Side-chain swaps in a minibinder against a Methanothrix response regulator

The target is a response regulator from Methanothrix sp., possibly a single domain of it.

Target sequence: MIQERDEPLAILLAEDDPVWQKMALLMLKKLGHRAECVANGLEALQALEKMNYDMVVMDIQMPIMDGIKATKAIRKRWPTVPKIVVVTACSWYRESSFEAGANEFLIKPIGMEDLRAAIVRIAIE

Starting 64-residue binder: SNLTEEERDKAVVRPLIEAFKSRLKKYRKLYKKYKGKDVAAAAKYKFLAGLMERAIQIGYNWIQ

Here is the predicted structure of the unmutated complex.
């Protein structure tokens, strides 16, 4: 098992807020990863149909399809990969996120070290 | 351009900090508007203002 190895990941960011999008994309790039962004849960599912991703960073509160519904739908189709990191400002979503099939749960606002640590934990499986 | 990678990062992050500050100002106004009139709306905008305050701090910690 390779720990602390800094391997580039393909990461899908599902976030509808353009300011949070830009901040998160910059952080992921600075950490050495490739990231693409979608604005809702339906677009996340469509992206996963077209390309392989190692990880999804999933905001919960999005229009059209929220992140809990999206996480459940992803896991019906892809039981284990991509890994799913749920991000929200609201701590009460923690239990339902893991029940939906999330691998990690982070509280907004997230910083560079929060993302780095979550990526490391997911890569160690 | 003669900018270092660090200077380029700061040039991208500073506008994001300013966007958070603009939202903070808006949410504080909305909090004042609904305080004493709509408990749920006031609580919502107070919460969002707090979120913006923390996001601004993360941005500043990044660029010092």
């Amino acid at each position: 098992m390779i720990q602390e190895r800094d391997e580039p990941l393909a990461i899908l960011l599902a976030e509808d807020d353009p300011v949070w999008q830009k901040m998160a994309l910059l952080m992921l790039k600075k950490l050495g990863h490739r990231a693409e962004c979608v604005a809702n849960g339906l677009e996340a599912l469509q992206a996963l149909e077209k390309m392989n991703y190692d990880m999804v960073v999933m905001d919960i509160q999005m229009p059209i399809m929220d992140g809990i519904k999206a996480t459940k739908a992803i896991r019906k189709r892809w039981p284990t990969v991509p890994k799913i990191v749920v991000v929200t400002a609201c701590s009460w979503y923690r239990e339902s996120s893991f029940e939906a099939g999330a691998n990690e749960f982070l509280i907004k606002p997230i910083g560079m070290e929060d993302l780095r640590a979550a990526i490391v934990r997911i890569a160690i499986e | 351009s003669n900018l270092t990678e660090e200077e380029r990062d700061k040039a991208v992050v500073r506008p994001l900090i300013e966007a958070f500050k603009s939202r903070l100002k808006k949410y504080r106004k909305l909090y004042k508007k609904y305080k004493g009139k709509d408990v749920a709306a006031a609580a919502k905008y107070k919460f969002l203002a707090g979120l913006m305050e923390r996001a601004i701090q993360i941005g500043y910690n990044w660029i010092q």

All structures and binding effects described here are computed predictions, and none is a measurement.

The first trial swaps binder leucine 51 to methionine. This leaves the predicted hold on the target about as it is in the parent sequence, meaning the best design so far. Leu51, in the binder's second helix, lies against target Ala89, Lys108 and Pro109. Methionine, similarly nonpolar but more flexible, keeps the latter two, which apparently suffices. The swap is not retained.

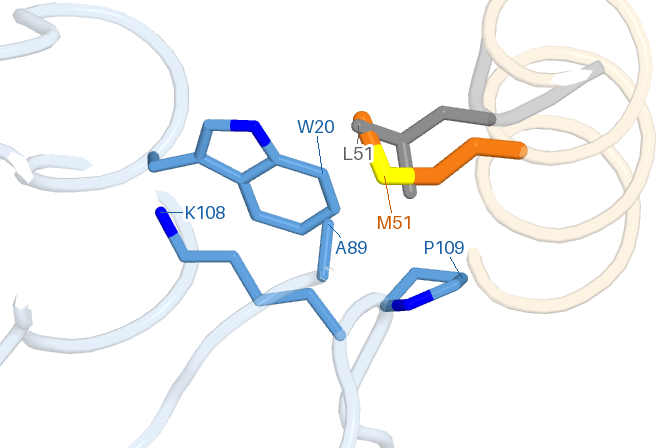
Leucine 51 to methionine near target Ala89, Lys108 and Pro109, with the old side chain gray, the new one orange and target residues blue. Dashes in these pictures mark polar contacts in a single prediction; the description keeps to bonds found in a majority of the models.

The next trial combines glutamate 5 to tryptophan, phenylalanine 20 to tyrosine and arginine 23 to lysine. The modeled complex suggests that these swaps greatly loosen binding. In the parent's first helix, Glu5 and Arg23 form salt bridges with target Lys30 and Asp17, while Phe20 rests on target Val19 and Trp20. The variant cannot be placed reliably, so the lost charge, added hydroxyl and shortened basic side chain all remain suspects. The parent stands.

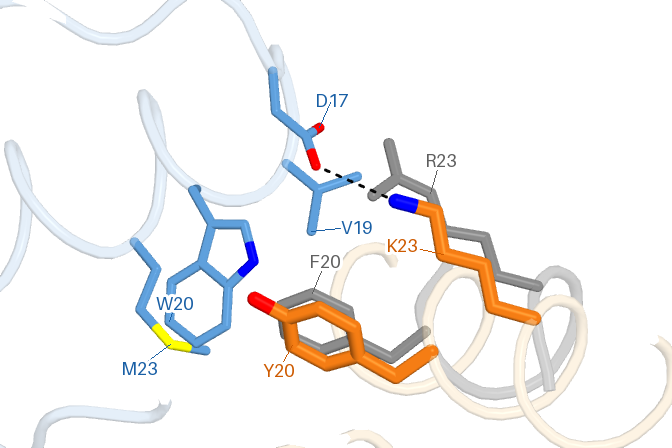
Phenylalanine 20 to tyrosine and arginine 23 to lysine near target Asp17, Val19 and Trp20.

Once phenylalanine 47 is swapped to isoleucine, the binder is expected to grip more loosely than the parent sequence. Phe47, in the second helix, covers target Ala89. Isoleucine meets target Trp92 instead, and binder Leu51 also loses Ala89. A broad ring probably covers this small residue better than a branched chain does. Phe47 stays.

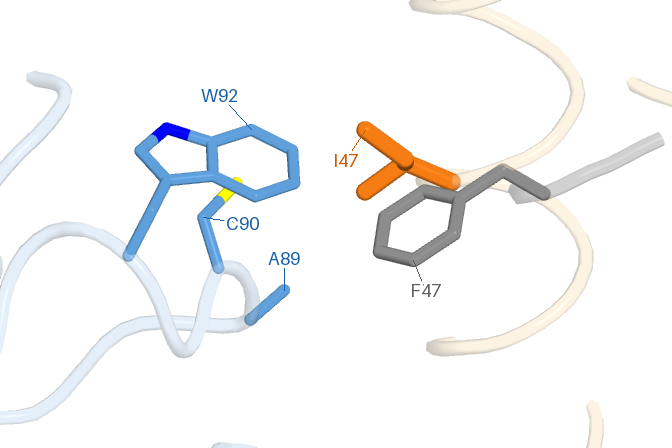
Phenylalanine 47 to isoleucine near target Ala89 and Trp92.

For phenylalanine 20 to leucine, leucine 51 to glutamate and arginine 54 to phenylalanine, the predicted call is much reduced binding. No dependable pose emerges, and the set is dropped. It shrinks the side chain against target Val19 and Trp20, puts a charge into a largely nonpolar contact, and replaces the flexible arginine lying on target Pro109 with a rigid ring. Any of these could be responsible.

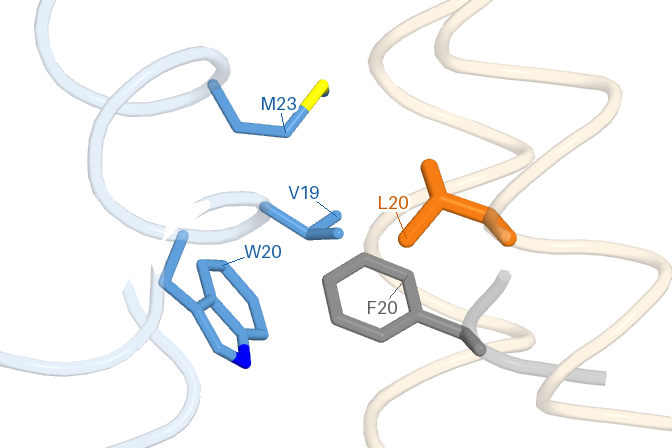
Phenylalanine 20 to leucine near target Val19, Trp20 and Met23.

The sequence containing valine 12 to leucine, leucine 16 to glutamine and arginine 54 to alanine is predicted to bind more loosely. Binder positions 12 and 54 still touch target Leu26 and Pro109, respectively, and binder Val13 gains target Met23. Gln16, however, keeps only target Lys22 and Met23, losing Val19. A polar amide may suit this greasy helix face poorly, although the trial does not isolate it. None is kept.

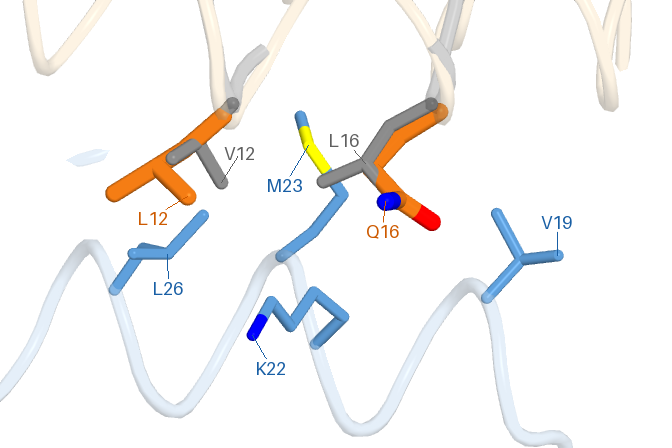
Leucine 16 to glutamine and valine 12 to leucine near target Val19, Lys22, Met23 and Leu26.

With glutamate 5 to histidine, leucine 16 to valine and phenylalanine 47 to isoleucine, predicted binding gets worse. Binder Val16 preserves the contacts of leucine, but His5 gives up the salt bridge to target Lys30, and Ile47 finds no lasting partner. Since the isoleucine is unfavorable alone, it could account for the decline. The parent is unchanged.

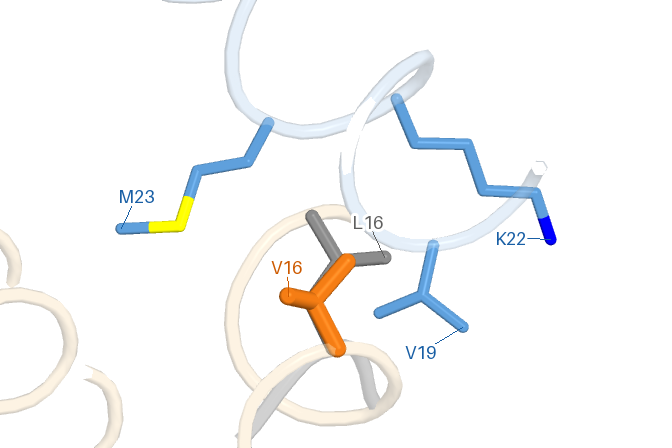
Leucine 16 to valine near target Val19, Lys22 and Met23.

Swapping arginine 23 to lysine, leucine 51 to arginine and arginine 54 to glutamate leaves the predicted hold far looser. The variant has no trustworthy pose and is discarded. Binder Arg51 would bring positive charge near target Lys108, and lysine offers target Asp17 fewer hydrogen-bonding groups than arginine, but both explanations are conjecture.

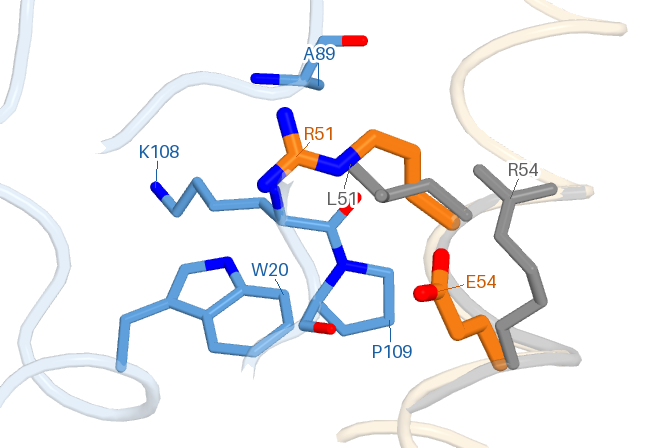
Leucine 51 to arginine and arginine 54 to glutamate, laid onto the parent's pose near target Ala89, Lys108 and Pro109.

The modeled complex suggests that tyrosine 27 to phenylalanine does not appreciably change binding. Neither ring makes a persistent target contact from this first-helix position, so the hydroxyl seems dispensable. Binder Leu51 loses touch with target Lys108 at no evident cost. Tyr27 remains.

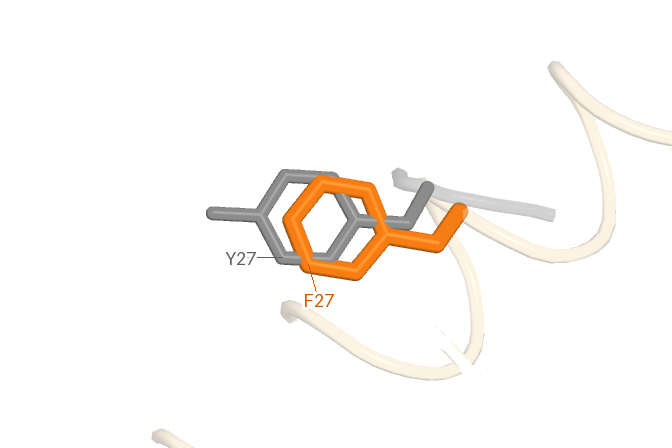
Tyrosine 27 to phenylalanine, with no target residue close enough to draw.

Once alanine 19 is swapped to phenylalanine, the binder is expected to grip far more loosely. Binder Ala19 sits directly against target Val19, and with the ring in its place no credible complex is found. The likely reason is that the helices approach too closely here to admit a bulky side chain. Alanine is kept.

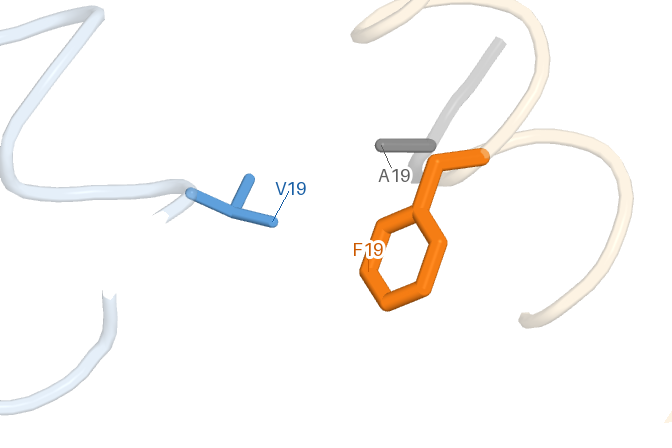
Alanine 19 to phenylalanine beside target Val19.

For glutamate 5 to arginine, valine 13 to glutamine and arginine 54 to valine, the predicted call is sharply reduced binding. The swaps reverse the charge facing target Lys30, add polarity where the binder grazes target Leu26, and shorten the side chain over target Pro109. Charge repulsion is plausible, but the pose is too uncertain to assign a cause. The parent carries on.

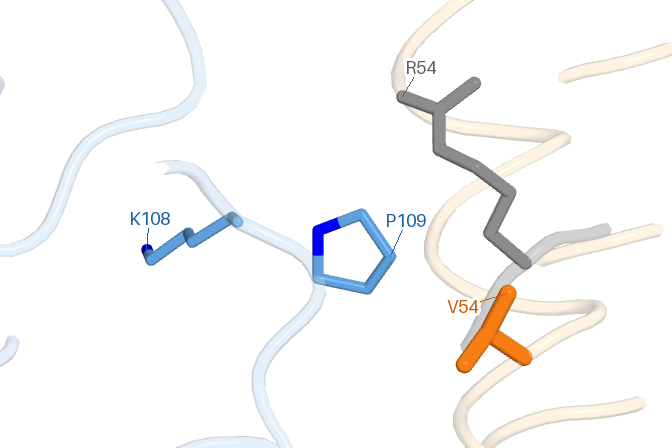
Arginine 54 to valine near target Lys108 and Pro109.

The sequence containing glutamate 5 to aspartate, arginine 23 to alanine and phenylalanine 47 to methionine is predicted to bind much more loosely. It yields no reliable placement and is set aside. Binder Asp5 retains its charge with less reach, Ala23 cannot form the salt bridge to target Asp17, and Met47 offers no ring to target Ala89. Their effects cannot be separated.

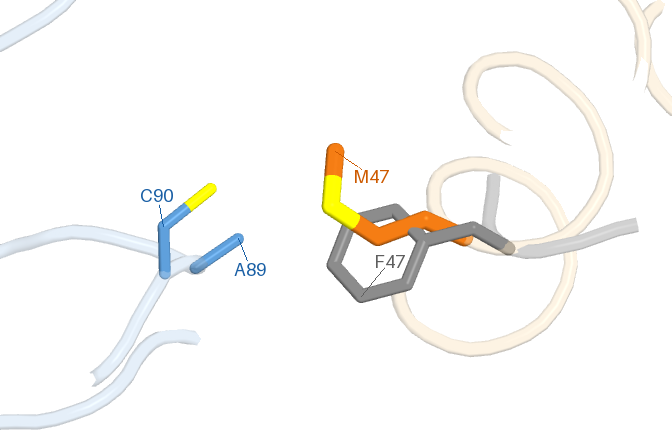
Phenylalanine 47 to methionine near target Ala89 and Cys90.

With leucine 51 to isoleucine, predicted binding stays about where it is. Ile51 only brushes target Ala89 and Pro109, and no longer reaches Lys108. Together with the methionine result, this suggests that the position accepts several medium-sized nonpolar side chains without needing a close fit. The swap is not adopted.

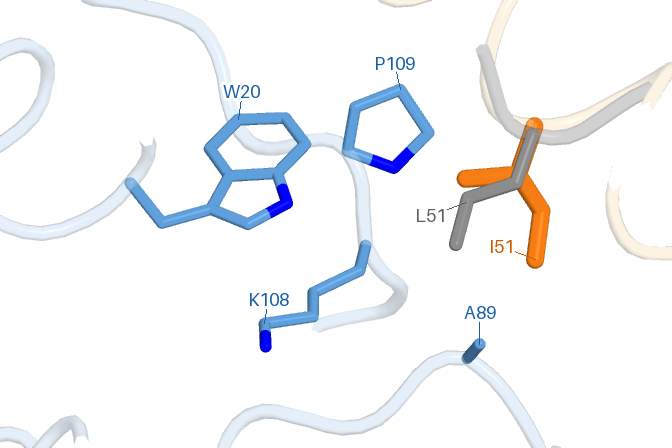
Leucine 51 to isoleucine near target Ala89, Lys108 and Pro109.

Swapping alanine 19 to glycine, phenylalanine 20 to leucine and arginine 23 to glutamine leaves the predicted hold much looser. All three binder residues normally touch target Val19, and the variant lacks a convincing pose. Trimming this cluster, neutralizing the partner of target Asp17 and introducing a helix-weakening glycine could each contribute. The parent is retained.

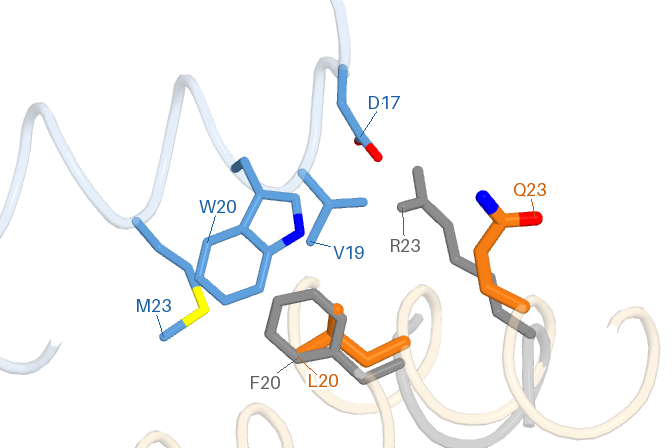
Phenylalanine 20 to leucine and arginine 23 to glutamine near target Asp17, Val19 and Trp20.

The modeled complex suggests that alanine 19 to leucine loosens binding. Leucine still touches target Val19, but binder Leu51, on the other helix, loses target Lys108 and Pro109. The extra bulk may shift the whole binder, which would fit the larger penalty for the larger phenylalanine. Ala19 again stays.

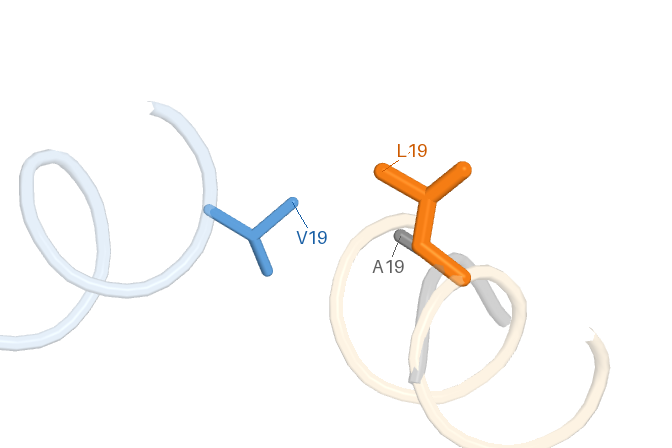
Alanine 19 to leucine beside target Val19.

Once aspartate 9 to glutamine, valine 13 to tyrosine and phenylalanine 20 to tyrosine are made, the binder is expected to grip much more loosely. Gln9 cannot keep the salt bridge to target Lys30, Tyr13 adds bulk near target Leu26, and Tyr20 brings a hydroxyl toward target Val19 and Trp20. With no dependable pose, the cause is unresolved, and none is carried forward.

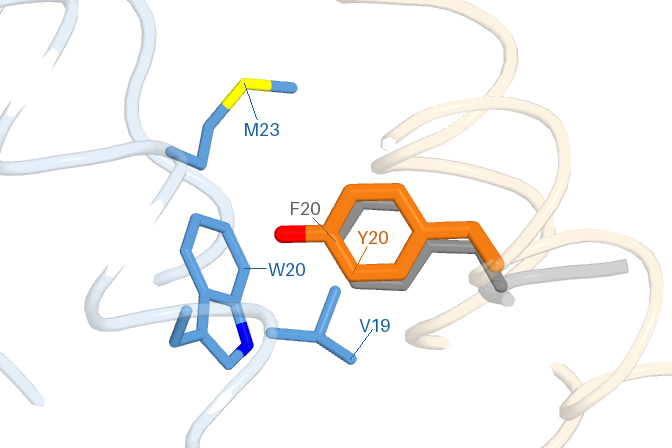
Phenylalanine 20 to tyrosine near target Val19, Trp20 and Met23.

For leucine 3 to methionine, leucine 51 to methionine and tryptophan 62 to phenylalanine, the predicted call is enhanced binding. Binder Trp62, late in the second helix, lies against target Met23, Leu26, Met27 and Met112. Phe62 trades Met112 for Lys30, while binder Val13 gains target Met23 and binder Glu5 loses its bridge to Lys30. Position 3, in a loop, has no stable target contact before or after. Met51 touches target Ala89 and Lys108 but not Pro109, and is neutral alone. The smaller ring may seat better, though no trial isolates it. All three swaps enter the new parent sequence.

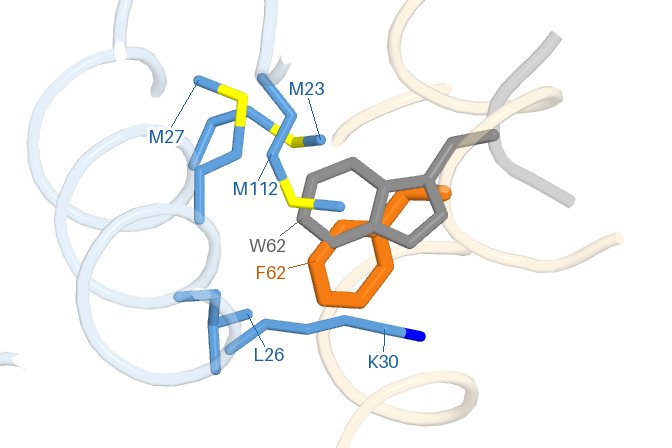
Tryptophan 62 to phenylalanine near target Met23, Leu26, Met27, Lys30 and Met112.

The sequence containing phenylalanine 62 to tyrosine is predicted to bind more tightly than this new parent. Binder Tyr62 keeps the contacts of phenylalanine, recovers target Met112 and hydrogen-bonds to the backbone of target Lys30. Binder Glu5 also picks up target Lys29. The gain probably comes from a ring that fits the nonpolar patch while its hydroxyl finds a polar partner at the edge. The swap is kept.

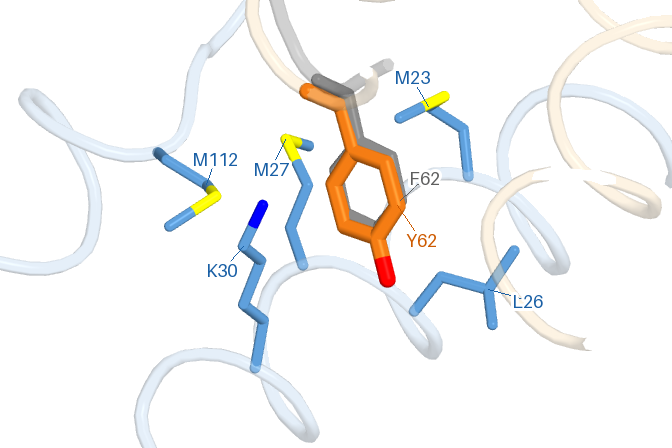
Phenylalanine 62 to tyrosine near target Met23, Leu26, Met27, Lys30 and Met112.

The best design overall carries Met3, Met51 and Tyr62. It has a confidently modeled interface and is predicted to bind far better than the starting binder.

Final sequence: SNMTEEERDKAVVRPLIEAFKSRLKKYRKLYKKYKGKDVAAAAKYKFLAGMMERAIQIGYNYIQ

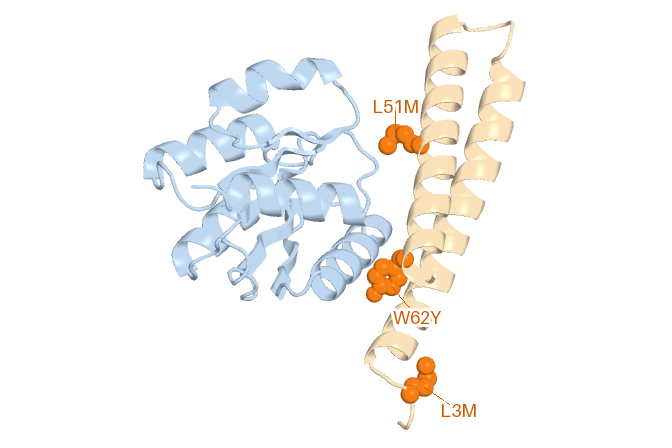
The final complex, with the target pale blue, the binder pale orange and side chains that differ from the start as orange spheres.

Against this target, the predictions favor a nonpolar binder face bordered by salt bridges. Binder Val12, Val13, Leu16 and Phe20 cover the target helix from Val19 to Leu26, while Ala55, Arg54 and Ile58 meet target Trp20 and the loop around Pro109. Single swaps support a small residue at binder position 19, phenylalanine over isoleucine at 47, a medium-sized nonpolar residue at 51 and tyrosine at 62. Binder Arg23 pairs with target Asp17, and the acidic Glu5 and Asp9 pair with target Lys29 in the final model, having started on Lys30. Bulk at binder position 19 is the clearest thing to avoid. The predictions also disfavor replacing binder Phe20 or Arg23 and putting polar or charged residues at 16 or 51, although that evidence comes only from combined swaps.